# An antibody Fv against cold shock-like protein CspA

The binder covers a face of CspA where beta strands display aromatic side chains, bordered by lysines on the strands and nearby loops. It is an antibody Fv with a heavy chain (HC) and a light chain (LC). All structures here are computed, and each change in binding comes from how a structure prediction model rates the variant's interface, not from measurement.

Target sequence: MASGIVKWFNDAKGFGFIKPDDGEEELFAHFSAIQMSGFKTLKEGQRVVFEIVQGPKGKQATNIQDANQ

Starting design: VH: EVQLVESGGGLVQPGGSLRLSCAASGFIFSDSEMNWVRQAPGKGLEWVGEIMPKELVGTTHYAESVKGRFTISRDDSKNSLYLQMNSLKTEDTAVYYCARLTPEILLIYLGLSTENPWGQGTTVTVSS VL: DIVMTQTPLSLSVTPGQPASISCKSSQSGNEEYFKLLLNWVLQKPGQSPQRLIYEASNRDSGVPDRFSGSGSGTDFTLKISRVEAEDVGVYYCMQTETPTTFGQGTKLEIK

Numbering runs sequentially along each chain, without an antibody scheme. Binder residues carry HC or LC, and all others belong to CspA. At the start, CDR-H3 lies across F15, F17 and F28, CDR-H2 reaches K13 and F31, and CDR-L1 covers W8. Each trial is compared with the baseline, the best design so far.

## CDR-L1 and the aromatic face

Q: What does LC L37F, in CDR-L1, do to the starting design?

A: Predicted affinity increases. The leucine only grazes N10, whereas the phenylalanine rests against W8, K13 and F15, and neighbouring LC L36 gains contact with F15. Fuller coverage of the aromatic patch may be what helps in this particular background. The mutation joins the baseline.

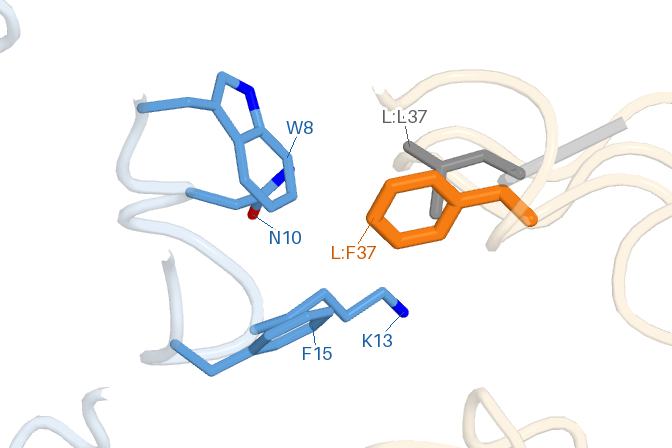
LC L37F beside W8, N10, K13 and F15, with the old side chain in gray, the new one in orange and target residues in blue. The close-ups each come from a single predicted structure, whose polar contacts are dashed; the discussion ignores those that don't recur across predictions.

Q: How do HC M52R in CDR-H2 and HC L106I in CDR-H3 fare together?

A: The pair is superior by the score, and both are carried forward. Arginine settles against A12, which methionine only brushed, and isoleucine touches F28 as well as F15. HC P53 gains F31 and HC E55 forms a backbone hydrogen bond with K40, although HC E50 loses its salt bridge to K13. Both loops may sit better, but neither mutation can be credited alone.

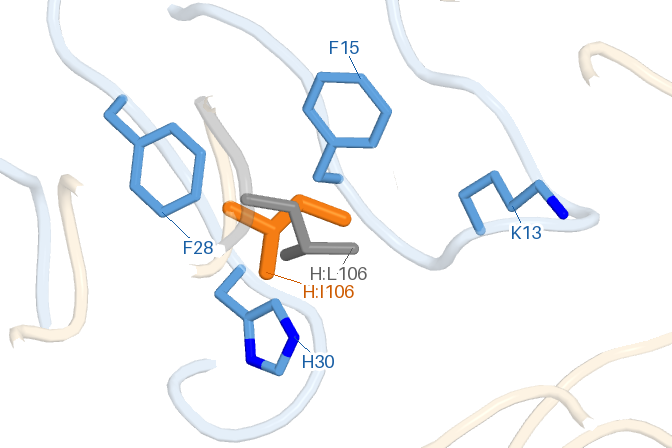
HC L106I with target residues K13, F15, F28 and H30.

## CDR-H2 beside the short helix

Q: What follows from HC L56D, which puts an acid in CDR-H2?

A: Predicted binding is reduced, so the baseline stands. Leucine lies against G14 and the helix residue F31, while aspartate keeps only F31. HC E55 also loses its hold on K40, and polar gains elsewhere, including the restored salt bridge from HC E50 to K13, apparently do not compensate.

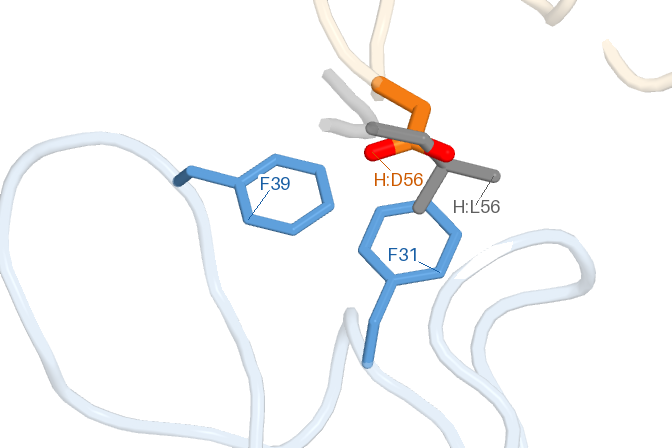
HC L56D near F31 and F39, with the old binder laid onto the new pose.

Q: What about the opposite charge, HC L56K?

A: This variant is predicted to bind more weakly. Lysine touches F31 and hydrogen-bonds to the D11 backbone, but its G14 contact and the link from HC E55 to K40 are gone. Since both charges lose ground, a nonpolar side chain probably seats this loop better. Leucine stays.

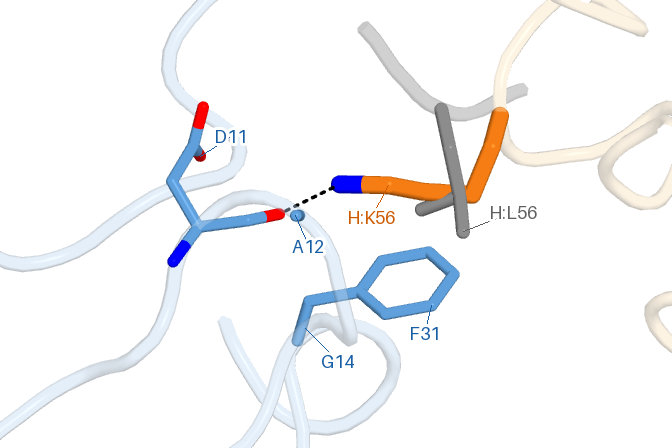
HC L56K near D11, A12, G14 and F31, with the old binder laid onto the new pose.

## CDR-H3 and its neighbouring loops

Q: What happens with HC L110I in CDR-H3 plus LC Y33H in CDR-L1?

A: Predicted affinity decreases, and neither is kept. Isoleucine retains H30 but loses F28. The tyrosine contacts K7, W8 and F17 and hydrogen-bonds to E26, whereas the smaller histidine reaches only W8. Both mutations give up aromatic contacts, so either could be responsible.

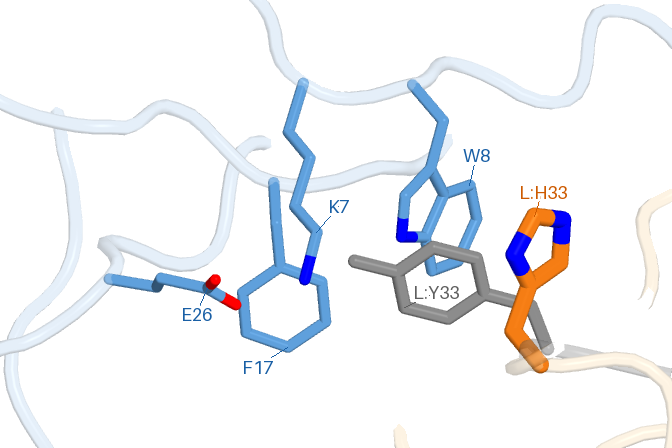
LC Y33H with target residues K7, W8, F17 and E26.

Q: How does HC R52Q with HC I106V compare?

A: It is inferior by the score and is set aside. Glutamine trades packing against A12 for a hydrogen bond to its backbone. Valine, a carbon smaller than isoleucine, holds F15 but not F28, and HC Y109 loses its backbone hydrogen bond to Q60. Looser CDR-H3 packing is plausible, though the two effects are not separated.

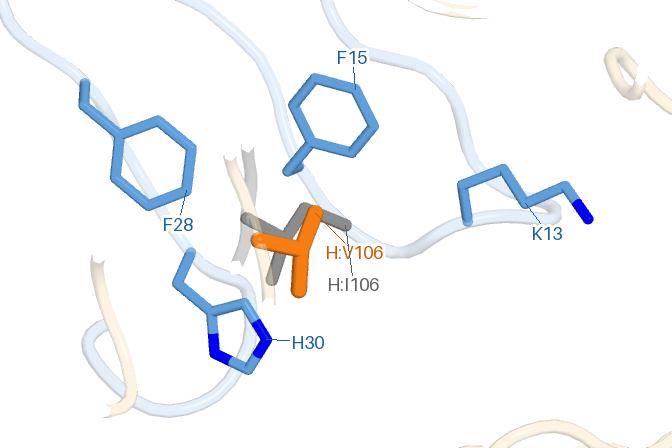
HC I106V with target residues K13, F15, F28 and H30.

Q: What is the effect of HC Y109G together with LC L36T?

A: Predicted binding is greatly reduced, and the baseline holds. Glycine preserves the backbone hydrogen bond to Q60 but has no side chain to replace the tyrosine against F28, K57 and G58. In CDR-L1, threonine still meets F15, as leucine did. The missing ring and a more flexible loop are likely causes, but the threonine may contribute.

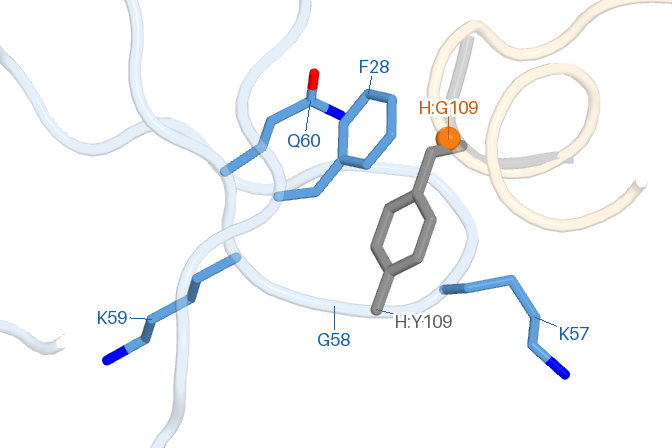
HC Y109G with target residues F28, K57, G58, K59 and Q60.

Q: What comes of shortening two side chains with HC E55D and HC I106V?

A: The pair is predicted to bind more weakly and is dropped. In CDR-H2, aspartate keeps the glutamate's contacts with F31 and K40, and this time valine keeps both F15 and F28. Only the contact between LC T98 and A12 disappears, so the contacts offer no clear explanation.

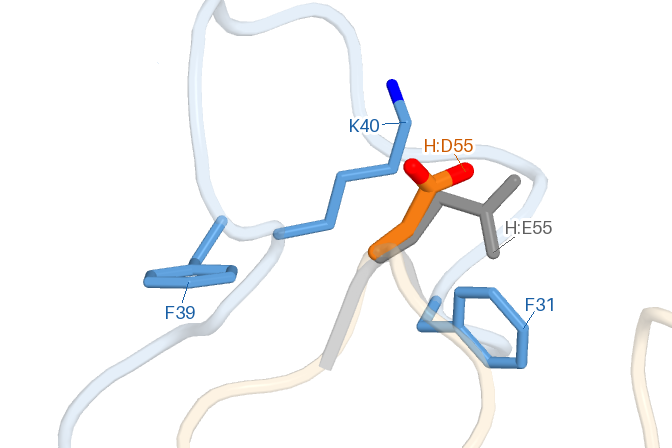
HC E55D with target residues F31, F39 and K40.

## The loops bearing K57 and K40

Q: How does the design respond to HC I108E in CDR-H3?

A: Predicted binding is improved, and the mutation enters the baseline. Isoleucine simply leans on K57, while glutamate keeps that contact and adds a salt bridge. HC Y109 also gains F17. Glutamate probably suits this lysine because it can meet both the hydrocarbon stem and the charged tip.

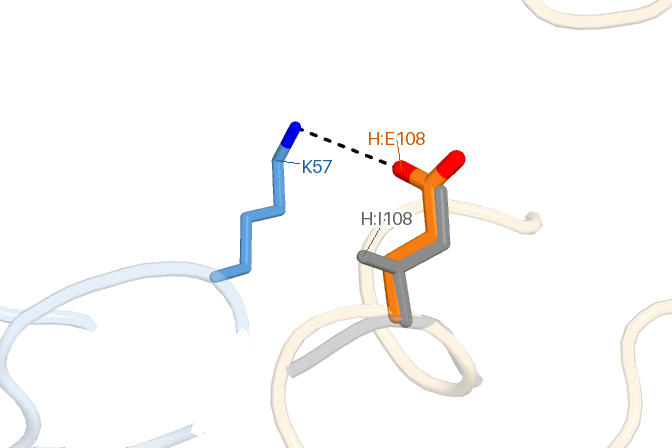
HC I108E with target residue K57.

Q: What does HC E55D do on its own?

A: Predicted binding is essentially unchanged, and glutamate stays. Either acid touches F31 and K40, and the hydrogen bond to K40 runs between backbones, so side-chain length may matter little. This points to HC I106V as the liability in the earlier pairing, although the baseline has since changed.

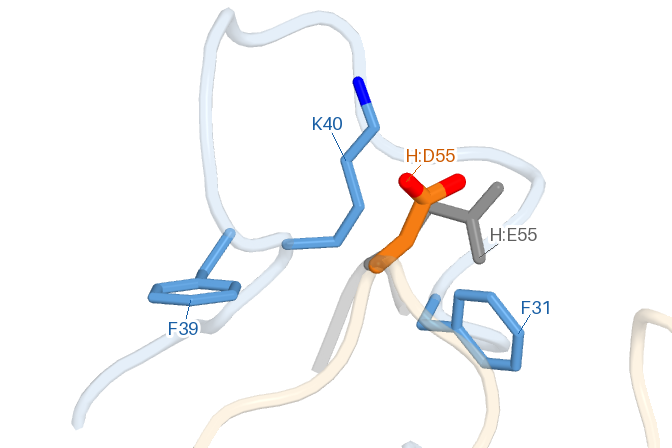
HC E55D beside F31, F39 and K40.

## The W8 and F15 patch and the K40 edge

Q: What happens when LC F37I replaces the ring with a branched chain?

A: The variant is about level by the score and is not adopted. Phenylalanine touches W8, N10, K13 and F15, while isoleucine makes no lasting contact. LC Y33 gives up F17 and picks up N10 and K13, a rearrangement that may offset the loss.

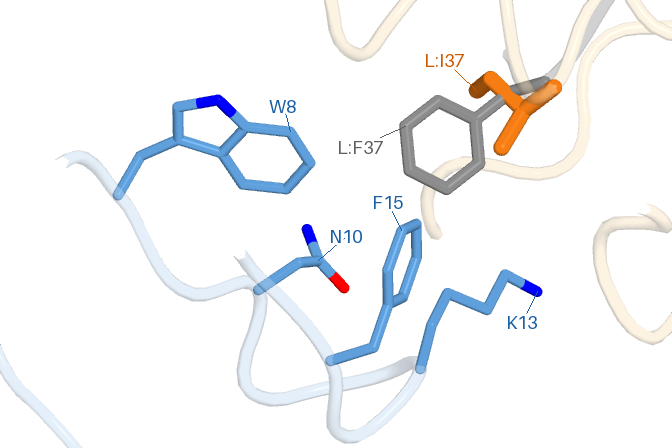
LC F37I with target residues W8, N10, K13 and F15.

Q: How do HC I106D and LC F37L fare as a pair?

A: Predicted affinity decreases sharply, so both are discarded. Aspartate touches F28 and H30 but leaves F15, and leucine keeps none of the ring's contacts. Placing a charge against aromatic rings is probably costly because it must shed water. However, leucine was also the poorer LC residue in the first trial, so the blame cannot be assigned to aspartate alone.

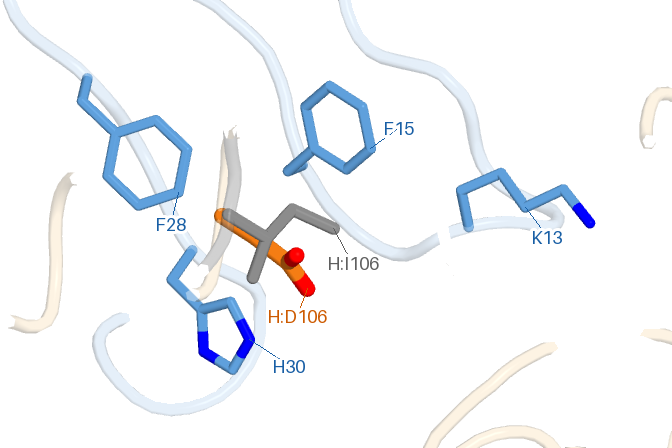
HC I106D with target residues K13, F15, F28 and H30.

Q: What does removing a charge with HC E55Q do?

A: Predicted affinity stays about the same, as does the choice of baseline. Glutamine reproduces the contacts with F31 and K40, including the backbone hydrogen bond. Despite the nearby lysine, the negative charge seems dispensable.

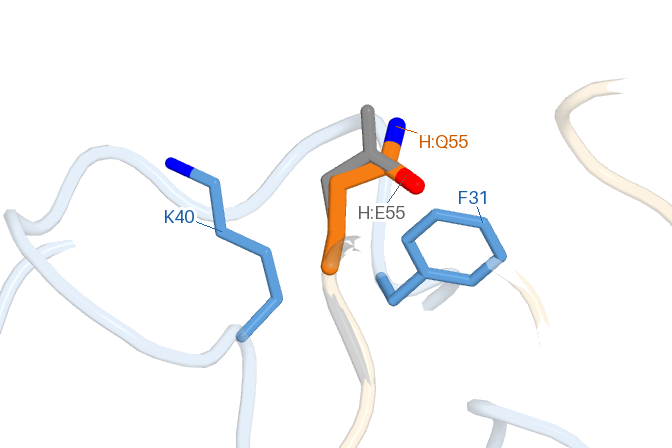
HC E55Q with target residues F31 and K40.

Q: How does a small polar residue, LC F37S, compare?

A: Predicted binding is little changed, and phenylalanine is retained. Serine has no stable contact with the target, but LC E32 now engages W8 and LC Y33 reaches K13. As with isoleucine, other CDR-L1 residues appear able to cover for the ring in this baseline.

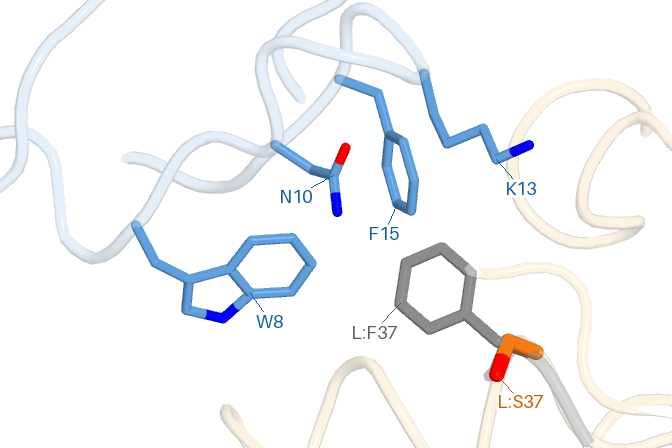
LC F37S with target residues W8, N10, K13 and F15.

## The heavy chain around F28 and F39

Q: What results from HC V57G in CDR-H2 with HC Y109L in CDR-H3?

A: The variant is far inferior by the score and is not kept. Glycine scarcely reaches F39, where valine rested. Leucine keeps the tyrosine's contacts except F17, while HC I105 and HC E108 stop packing against K57 and HC P53 leaves F31. Both loops seem to loosen, and each mutation's share is unknown.

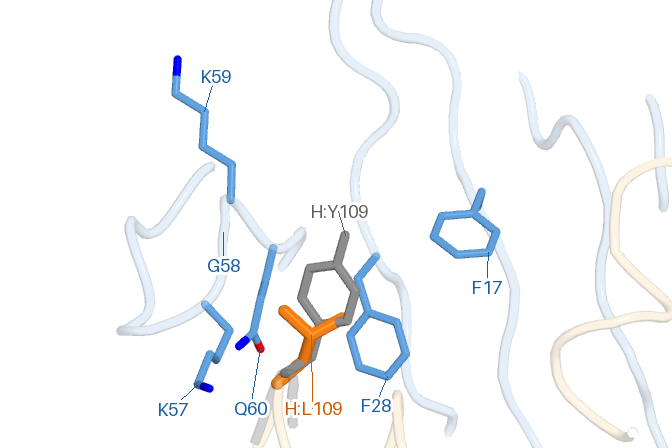
HC Y109L with target residues F17, F28, K57, G58 and Q60.

Q: What is the effect of removing the hydroxyl with HC Y109F?

A: Predicted binding is effectively unchanged, and tyrosine remains. Phenylalanine loses F17 but holds F28, K57, G58 and the backbone hydrogen bond to Q60. The hydroxyl thus looks unnecessary, and losing F17 is unlikely to explain the previous trial by itself.

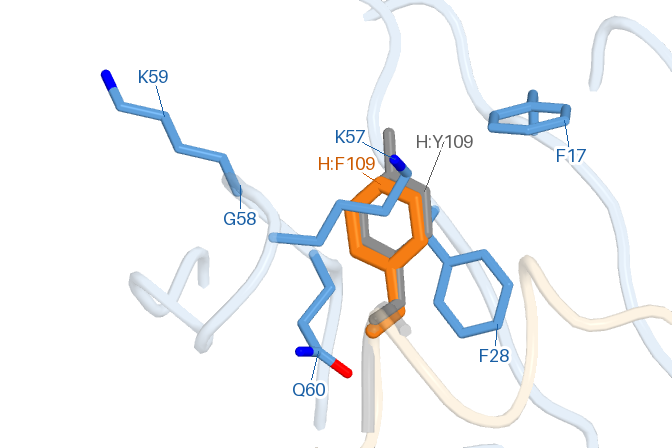
HC Y109F with target residues F17, F28, K57, G58 and Q60.

## The whole interface

The best design carries HC M52R, HC L106I, HC I108E and LC L37F, and it is predicted to bind far more tightly than the start.

Final design: VH: EVQLVESGGGLVQPGGSLRLSCAASGFIFSDSEMNWVRQAPGKGLEWVGEIRPKELVGTTHYAESVKGRFTISRDDSKNSLYLQMNSLKTEDTAVYYCARLTPEIILEYLGLSTENPWGQGTTVTVSS VL: DIVMTQTPLSLSVTPGQPASISCKSSQSGNEEYFKLFLNWVLQKPGQSPQRLIYEASNRDSGVPDRFSGSGSGTDFTLKISRVEAEDVGVYYCMQTETPTTFGQGTKLEIK

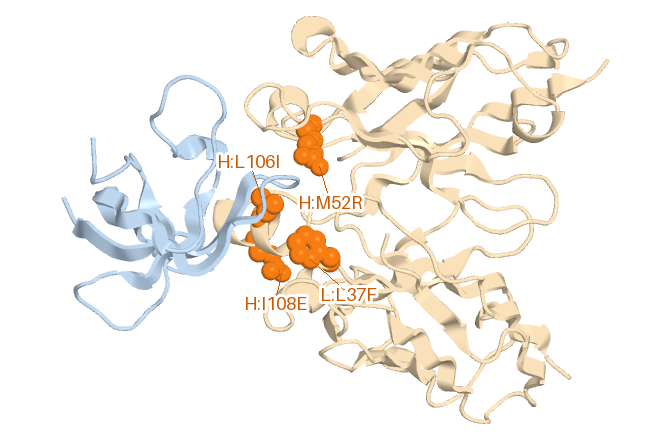
The final complex, with CspA in pale blue, the binder in pale orange and side chains that differ from the start as orange spheres.

The predictions favor a nonpolar CDR-H3 over F15, F17 and F28, with isoleucine at HC 106, an aromatic ring at HC 109 and leucine at HC 110. They also lean toward tyrosine at LC 33 over W8, arginine at HC 52 by A12 and valine at HC 57 by F39. These preferences rest mostly on paired mutations.

Single mutations support glutamate at HC 108, paired with K57, and leucine at HC 56 beside F31. Phenylalanine is favored over leucine at LC 37, though isoleucine and serine match it in the later baseline. HC 55 hydrogen-bonds through its backbone and accepts glutamate, aspartate or glutamine. The predictions argue against either charge at HC 56 and, less directly, against valine or aspartate at HC 106 and loss of the ring at HC 109.